# A nanobody against a Paenibacillus glutaredoxin domain

The target is a glutaredoxin domain-containing protein from Paenibacillus.

Target sequence: MKIITVYTMPNCVYCTRIKEWLMENQIKYKEVGSNEIVDTDLIDTIQGFPFTIVKEENGDEHTVLGFNIDMLQKLI

Starting nanobody, numbered sequentially along the chain: QVQLQESGGGLVQAGGSLRLSCVASGRTISDYFMVWFRQAPGKERKFVAAISGSSTLYAESVKGRFTISRDNAKNTVHLQMNSLKPEDTAVYYCHSFDGSGGNSYWGKGTQVTVSS

Here is the predicted structure of the unmutated complex.
């Protein structure tokens, strides 16, 4: 089972839209707010919000920047 | 076409201050995530600070020293850099992130050099 984590910030329109899209498609996900990020290496790589990390059962990770439906559909 | 132009870089002694500006054209920045990155010689680009609406985020290495701000009337993002250290020496890039599709636009960068 894939683990899907969406990273968000407050007052972020596309953060709301990506969560709505995931719920509409019945995709389980975990949300982590920007104030909850404790991994400083992750912070060093942030390009903006939202972004989504899709972790496969085999440990492979994929990062989707923004509300990019084409990439999300490909990975989910 | 979105274009980003950074300015305000230069040579400064450690402990000094600089104020960077990034003027955007082609799009209104109030609708986008605006980010400063920096790249030291021989290293990868690293996140510095971001602003979206009234929300800000800083790299741990710059918290308390750098302040990101936005002037929507001038379509400009600023980075106020105080208490500068030699480790802050880098090319600083302005980055506009379009959360609707993950598109990124980069400026050409401005050099900041901090001497000890």
């Amino acid at each position: 089972m894939k683990i899907i984590t969406v990273y968000t910030m407050p007052n972020c329109v596309y953060c709301t839209r990506i969560k709505e899209w995931l719920m509409e498609n019945q995709i389980k996900y975990k949300e982590v707010g920007s104030n909850e990020i404790v991994d400083t290496d992750l912070i060093d790589t942030i390009q903006g919000f939202p972004f989504t990390i899709v972790k496969e059962e085999n440990g492979d990770e994929h990062t989707v920047l923004g509300f990019n439906i084409d990439m999300l559909q490909k990975l989910i | 076409q979105v274009q980003l132009q950074e300015s305000g870089g230069g040579l400064v002694q450690a402990g000094g201050s600089l104020r960077l500006s990034c003027v955007a054209s082609g799009r209104t920045i109030s609708d986008y995530f605006m980010v400063w990155f920096r790249q030291a010689p021989g290293k990868e680009r690293k996140f510095v600070a971001a602003i979206s609406g009234s929300s800000t985020l800083y790299a741990e290495s710059v918290k308390g020293r750098f302040t990101i701000s936005r002037d929507n009337a001038k379509n400009t993002v600023h980075l106020q850099m105080n208490s500068l250290k030699p480790e802050d020496t880098a090319v600083y890039y302005c980055h506009s992130f379009d959360g609707s599709g993950g598109n990124s636009y980069w400026g050409k960068g401005t050099q900041v050099t901090v001497s000890s």

All structures and binding effects described here come from computational prediction, and none has been measured in a laboratory.

## The centre of the interface

In the first step, L57I+G99N in the binder produces much looser predicted binding than the starting design, which stays the reference. Originally, L57 in CDR2 lies against target F49, and G99 in CDR3 forms a main-chain hydrogen bond with target F67. The variant has no reliable pose. Asparagine may crowd that close backbone approach, though isoleucine could share the blame.

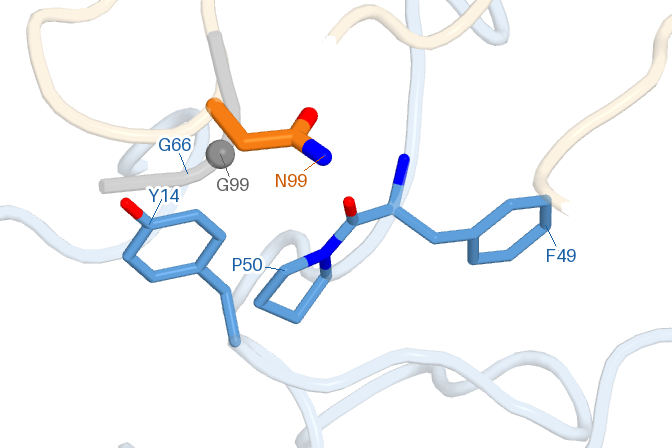
G99N near target Y14, F49 and G66, with the old side chain gray, the new one orange and target residues blue. Here and below, any dashes link polar atoms that lie close in one sampled model; the text follows the consensus of the predictions, so the two can differ.

After H95Q in CDR3, the binder is expected to show roughly the reference's affinity. Histidine rests against target Q47, whereas glutamine hydrogen-bonds to its backbone. One contact apparently replaces another of similar worth, and H95 stays.

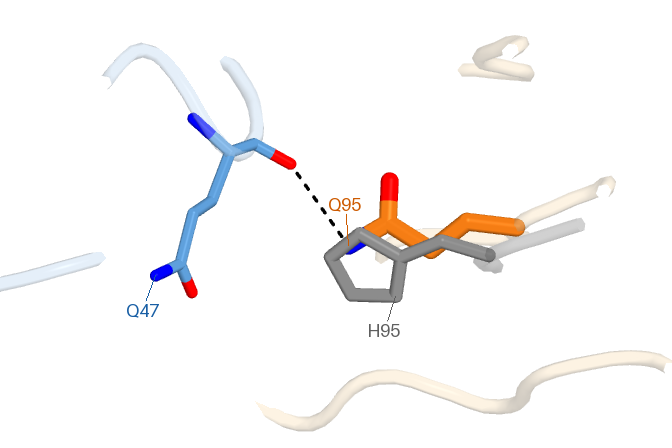
H95Q beside target Q47.

The predicted outcome for F33W+F97S+S100L+S104Q is a large loss. In the reference, F33 in CDR1 covers target M9, G48 and F49, while F97 spans target Q47 to F49, L65 and G66. S100 meets target Y14, and S104 grazes target Q47. Resizing both central rings may spoil the fit, but no dependable pose emerges to show it.

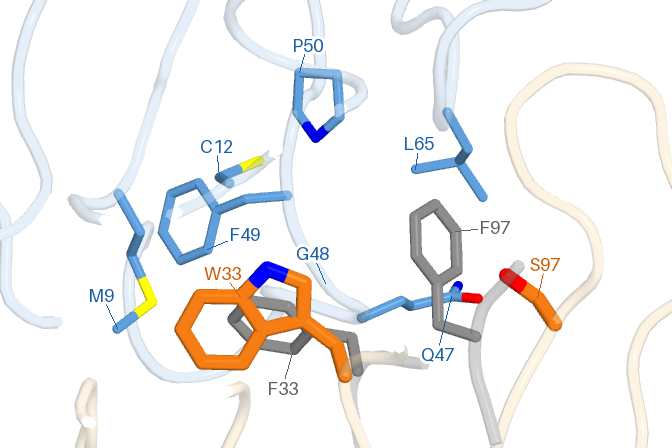
F33W and F97S laid onto the earlier pose, near target M9, Q47, F49 and L65.

F33Y+S54G+F97S+G99A is also a large loss for modelled binding, with uncertain docking. Tyrosine adds a hydroxyl to the ring facing target M9 and F49, and alanine adds a methyl beside the backbone bond to target F67. S54 only brushes target N11, but neither its role nor that of F97 can be separated out.

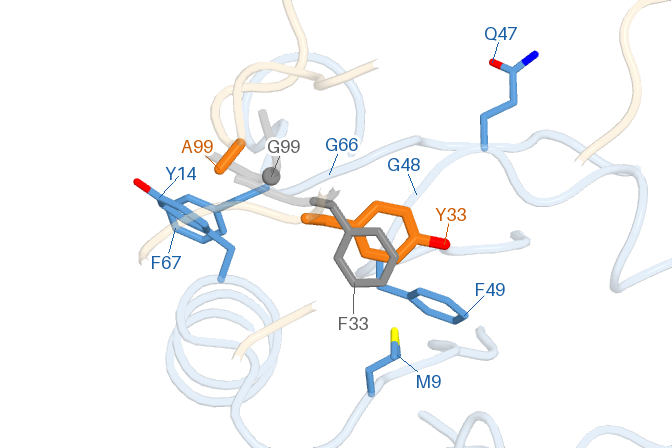
F33Y and G99A near target M9, F49, G66 and F67.

F33Y+L57F+Y58F+G99S produces looser predicted binding than the reference. Y58 has no steady target contact, whereas the other positions face target F49 or F67. All three of those grow, so crowding is plausible, although the model cannot place the variant with confidence.

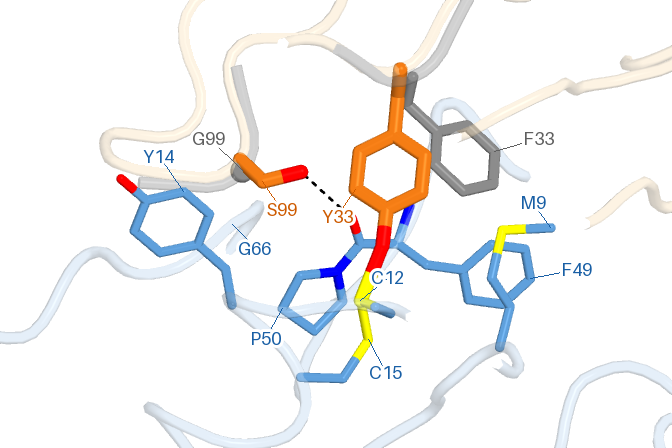
F33Y and G99S near target M9, Y14, F49 and G66.

After F33L+L57Q+S100G+G101D, the binder shows a large predicted drop in affinity. The set removes an aromatic ring and adds a polar amide, both beside target F49. It also deletes the side chain meeting target Y14 and brings charge near target L65 and F67. No pose is trustworthy, but weakened hydrophobic contact is a reasonable guess. The starting design remains the reference.

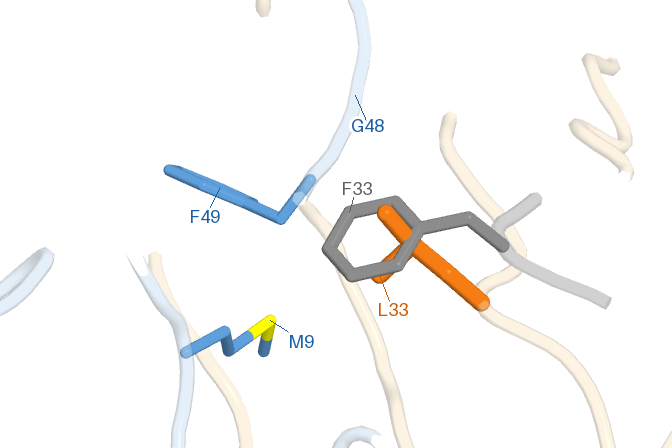
F33L beside target M9, G48 and F49.

## CDR2 and the loop around target N11

The computed outcome for S55E is a wash. Serine skims target M9, P10 and N11, while the longer glutamate settles against P10. Binder S52 also gains contact with target M9, and binder E60 with target T40. These additions seem to be worth little, and the substitution is not kept.

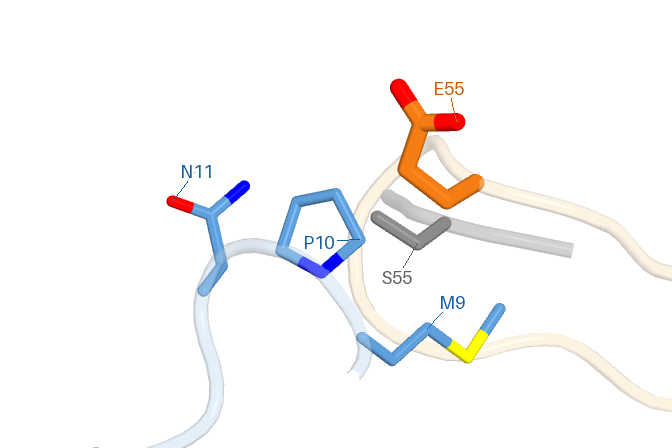
S55E beside target M9, P10 and N11.

S52M is predicted to be about binding-neutral. Methionine turns a glancing contact with target N11 into firmer contact with N11 and C12. The site evidently has room for a larger side chain, but this flexible one brings no clear benefit, and S52 stays.

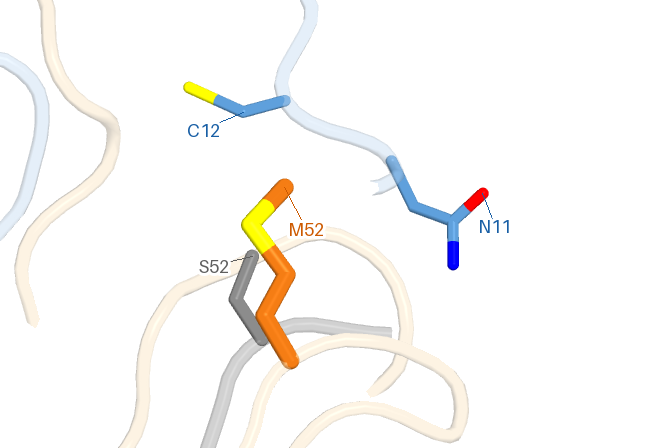
S52M beside target N11 and C12.

S52F+S55E+L57M+S100Y produces tighter predicted binding and becomes the reference. F52 reaches target C12, and E55 lies along target M9 and P10 while hydrogen-bonding to N11. M57 keeps target F49 and extends to I43 and I46, a hydrophobic patch suited to its pliable chain. Y100 touches target Y14 and F67, adding a main-chain hydrogen bond with the latter. Broader coverage probably explains the gain. No single substitution can claim it, and S55E alone is neutral.

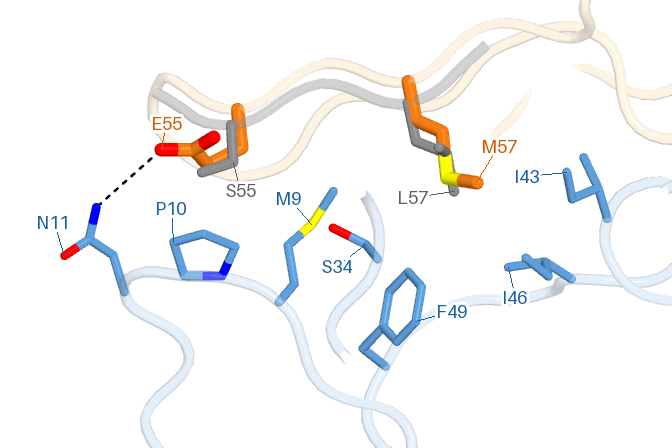
L57M and S55E with target M9, P10, N11, I43, I46 and F49.

## CDR3 and the surface around target Q47

After F97S+G102Q, the binder shows a large predicted gain in affinity, and this pair is carried forward too. Serine gives up the ring's broad contact and hydrogen-bonds to the backbone of target Q47. Position 102 stays peripheral, now brushing target N68 instead of L65 and G66. Elsewhere, binder F37 gains target T45, F52 gains target Y14, and E55 fits closer to target N11, while Y100 loses its main-chain bond to target F67.

Removing the ring may let the binder settle differently, although the contribution of Q102 is not isolated. F97S also appears in two earlier losing sets, so its effect seems to depend on its companions or be outweighed by them.

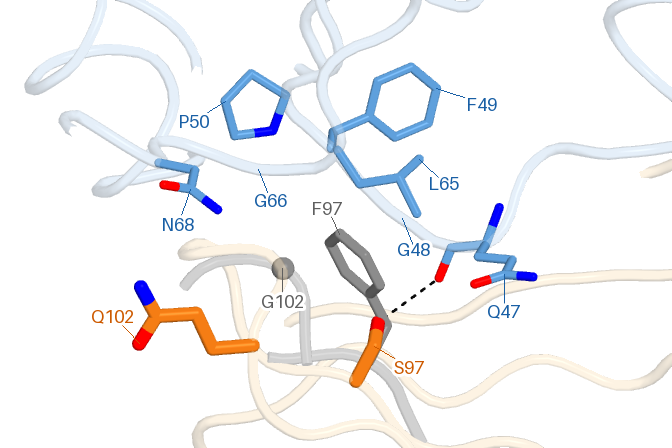
F97S and G102Q near target Q47, F49, L65 and N68.

The predicted outcome for E55D+H95Y+S97I+G99S, against this new reference, is a large loss without a credible pose. Aspartate may be too short to bond with target N11, and isoleucine lacks the hydroxyl that bonds to target Q47. Positions 95 and 99 also grow, beside target Q47 and F67 respectively. Any of these could matter.

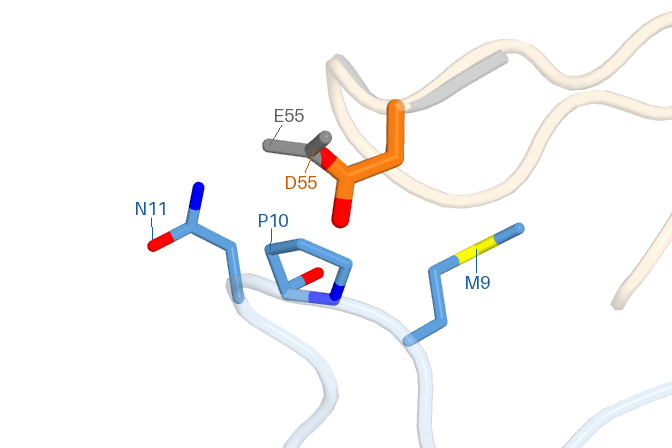
E55D laid onto the earlier pose, beside target M9, P10 and N11.

D31Q+F52W+S54P+S97I is a large loss for computed binding, and placement is again unreliable. D31 and S54 only skirt target Y14 and N11, though proline could distort CDR2. Tryptophan may overfill the space at target C12 and Y14. As in the previous step, S97I removes the side-chain bond to target Q47, which makes it a suspect.

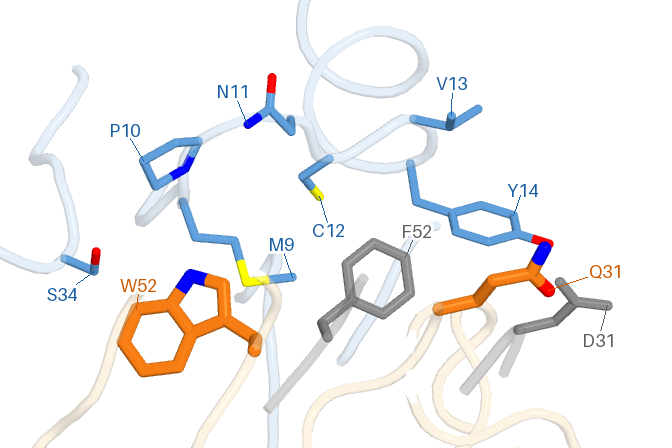
F52W and D31Q near target N11, C12 and Y14.

## The CDR3 tip and neighbouring positions

V35T+Y100F produces much looser predicted binding. In the reference, V35 touches target Q47, and Y100 lies against target Y14 and F67 while hydrogen-bonding to R17. Threonine makes the first site more polar, and phenylalanine removes the hydroxyl from the second. With no settled pose, their costs cannot be told apart.

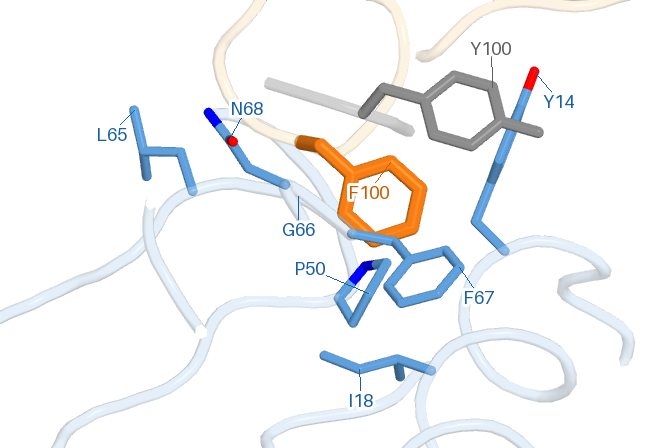
Y100F laid onto the earlier pose, near target Y14, G66 and F67.

After Y100S alone, the binder is expected to lose a great deal of affinity. Serine still meets target Y14 but lets go of F67 and R17. Binder F37, K46 and F52 also lose their contacts with target T45, D44 and Y14, respectively. Tyrosine therefore appears to steady the wider interface, its ring engaging aromatic neighbours and carrying a hydroxyl farther than serine can reach.

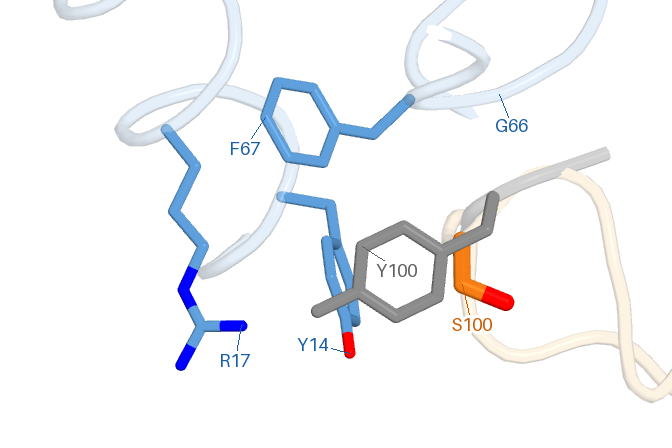
Y100S with target Y14, R17 and F67.

The modelled outcome for G101T is a large loss, with no convincing pose. Glycine only lightly touches target L65, G66 and N68, so lost contacts hardly explain it. The loop may need glycine's small size or backbone freedom, which would also fit the earlier loss involving G101D.

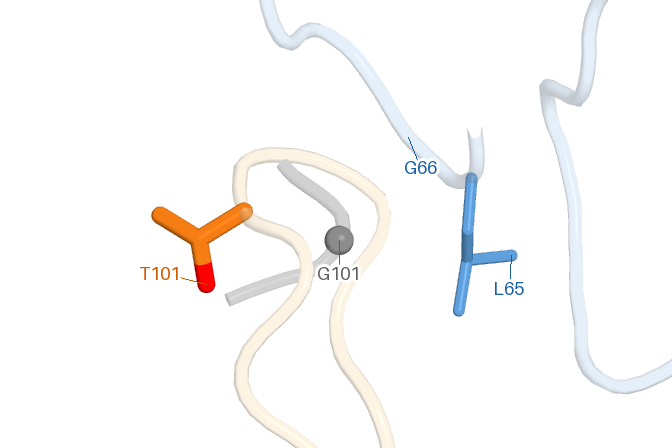
G101T beside target L65 and G66.

M57F+G99N+Y100H+G101Y is a large loss for predicted binding, and its docking is unresolved. A rigid ring replaces the methionine fitted against target I43, I46 and F49. Histidine shortens the reach toward target R17, and both glycines flanking position 100 acquire side chains. The G101 change alone might suffice, given the previous step.

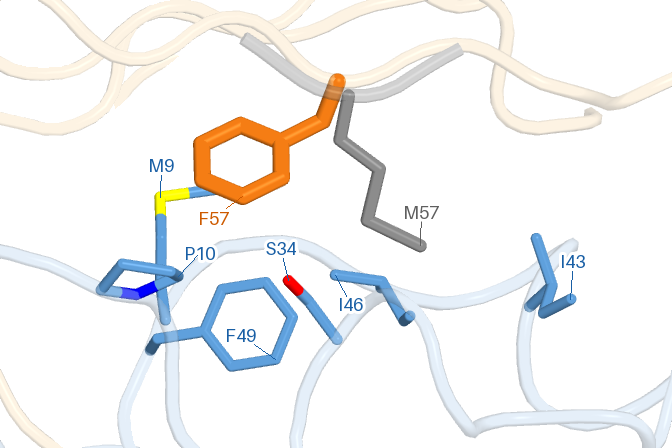
M57F laid onto the earlier pose, near target I43, I46 and F49.

H95D produces much looser predicted binding and no stable placement. Histidine sits against target Q47, where aspartate would offer less surface and a negative charge that is costly to shield from water. Since glutamine is tolerated in the starting design, charge or short reach is a likelier problem than loss of the ring itself.

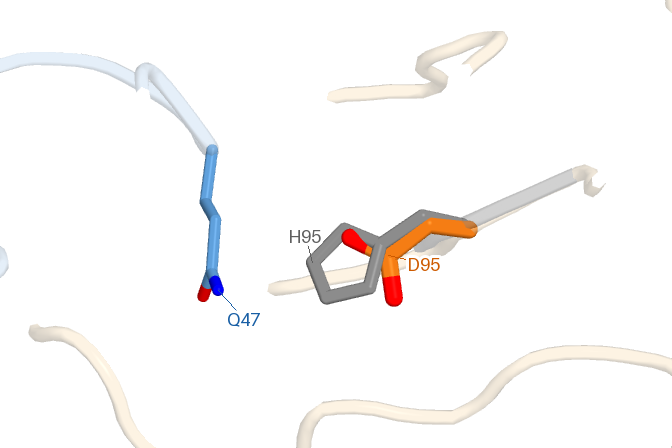
H95D laid onto the earlier pose, beside target Q47.

After Y32D in CDR1, the binder shows a predicted gain in affinity, and the substitution is kept. Neither residue contacts the target steadily. In the framework, F37 loses target T45, and the backbone of F47 now bonds to the side chain of target D44 instead of its main chain. These shifts do not explain the gain, which may be indirect.

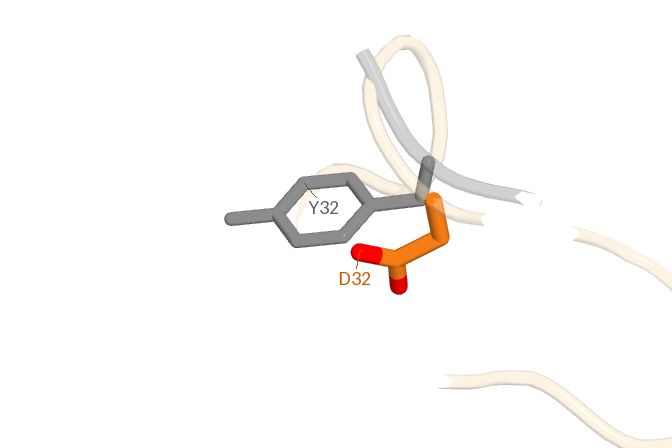
Y32D, with no target residue close enough to be drawn.

## The interface as a whole

The best design carries Y32D+S52F+S55E+L57M+F97S+S100Y+G102Q. It has a confidently modelled interface and is predicted to bind far better than the start.

Final sequence: QVQLQESGGGLVQAGGSLRLSCVASGRTISDDFMVWFRQAPGKERKFVAAIFGSETMYAESVKGRFTISRDNAKNTVHLQMNSLKPEDTAVYYCHSSDGYGQNSYWGKGTQVTVSS

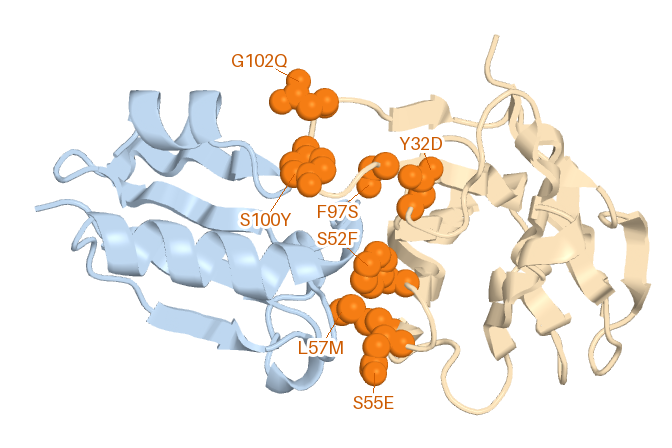
The final complex, with the target pale blue, the binder pale orange and side chains that differ from the start as orange spheres.

The predictions favor hydrophobic cover for the target's I43 to F49 stretch, supplied by binder F33, M57 and framework F47, with K46 beside target D44. Target Q47 is met by binder V35, F37 and H95, and its backbone by the small hydroxyl side chain of S97, favored together with Q102. Along target M9 to Y14, the preferred combination has phenylalanine at binder position 52 and a long polar glutamate at 55. Tyrosine at 100 has the most direct support, linking target Y14, F67 and R17, while G99 pairs with the backbone of target F67.

The predictions argue against shrinking Y100, putting aspartate at 95 or giving G101 a side chain. Replacing F33 or G99, or putting isoleucine at 97, also looks unfavorable, although that evidence comes only from combined substitutions.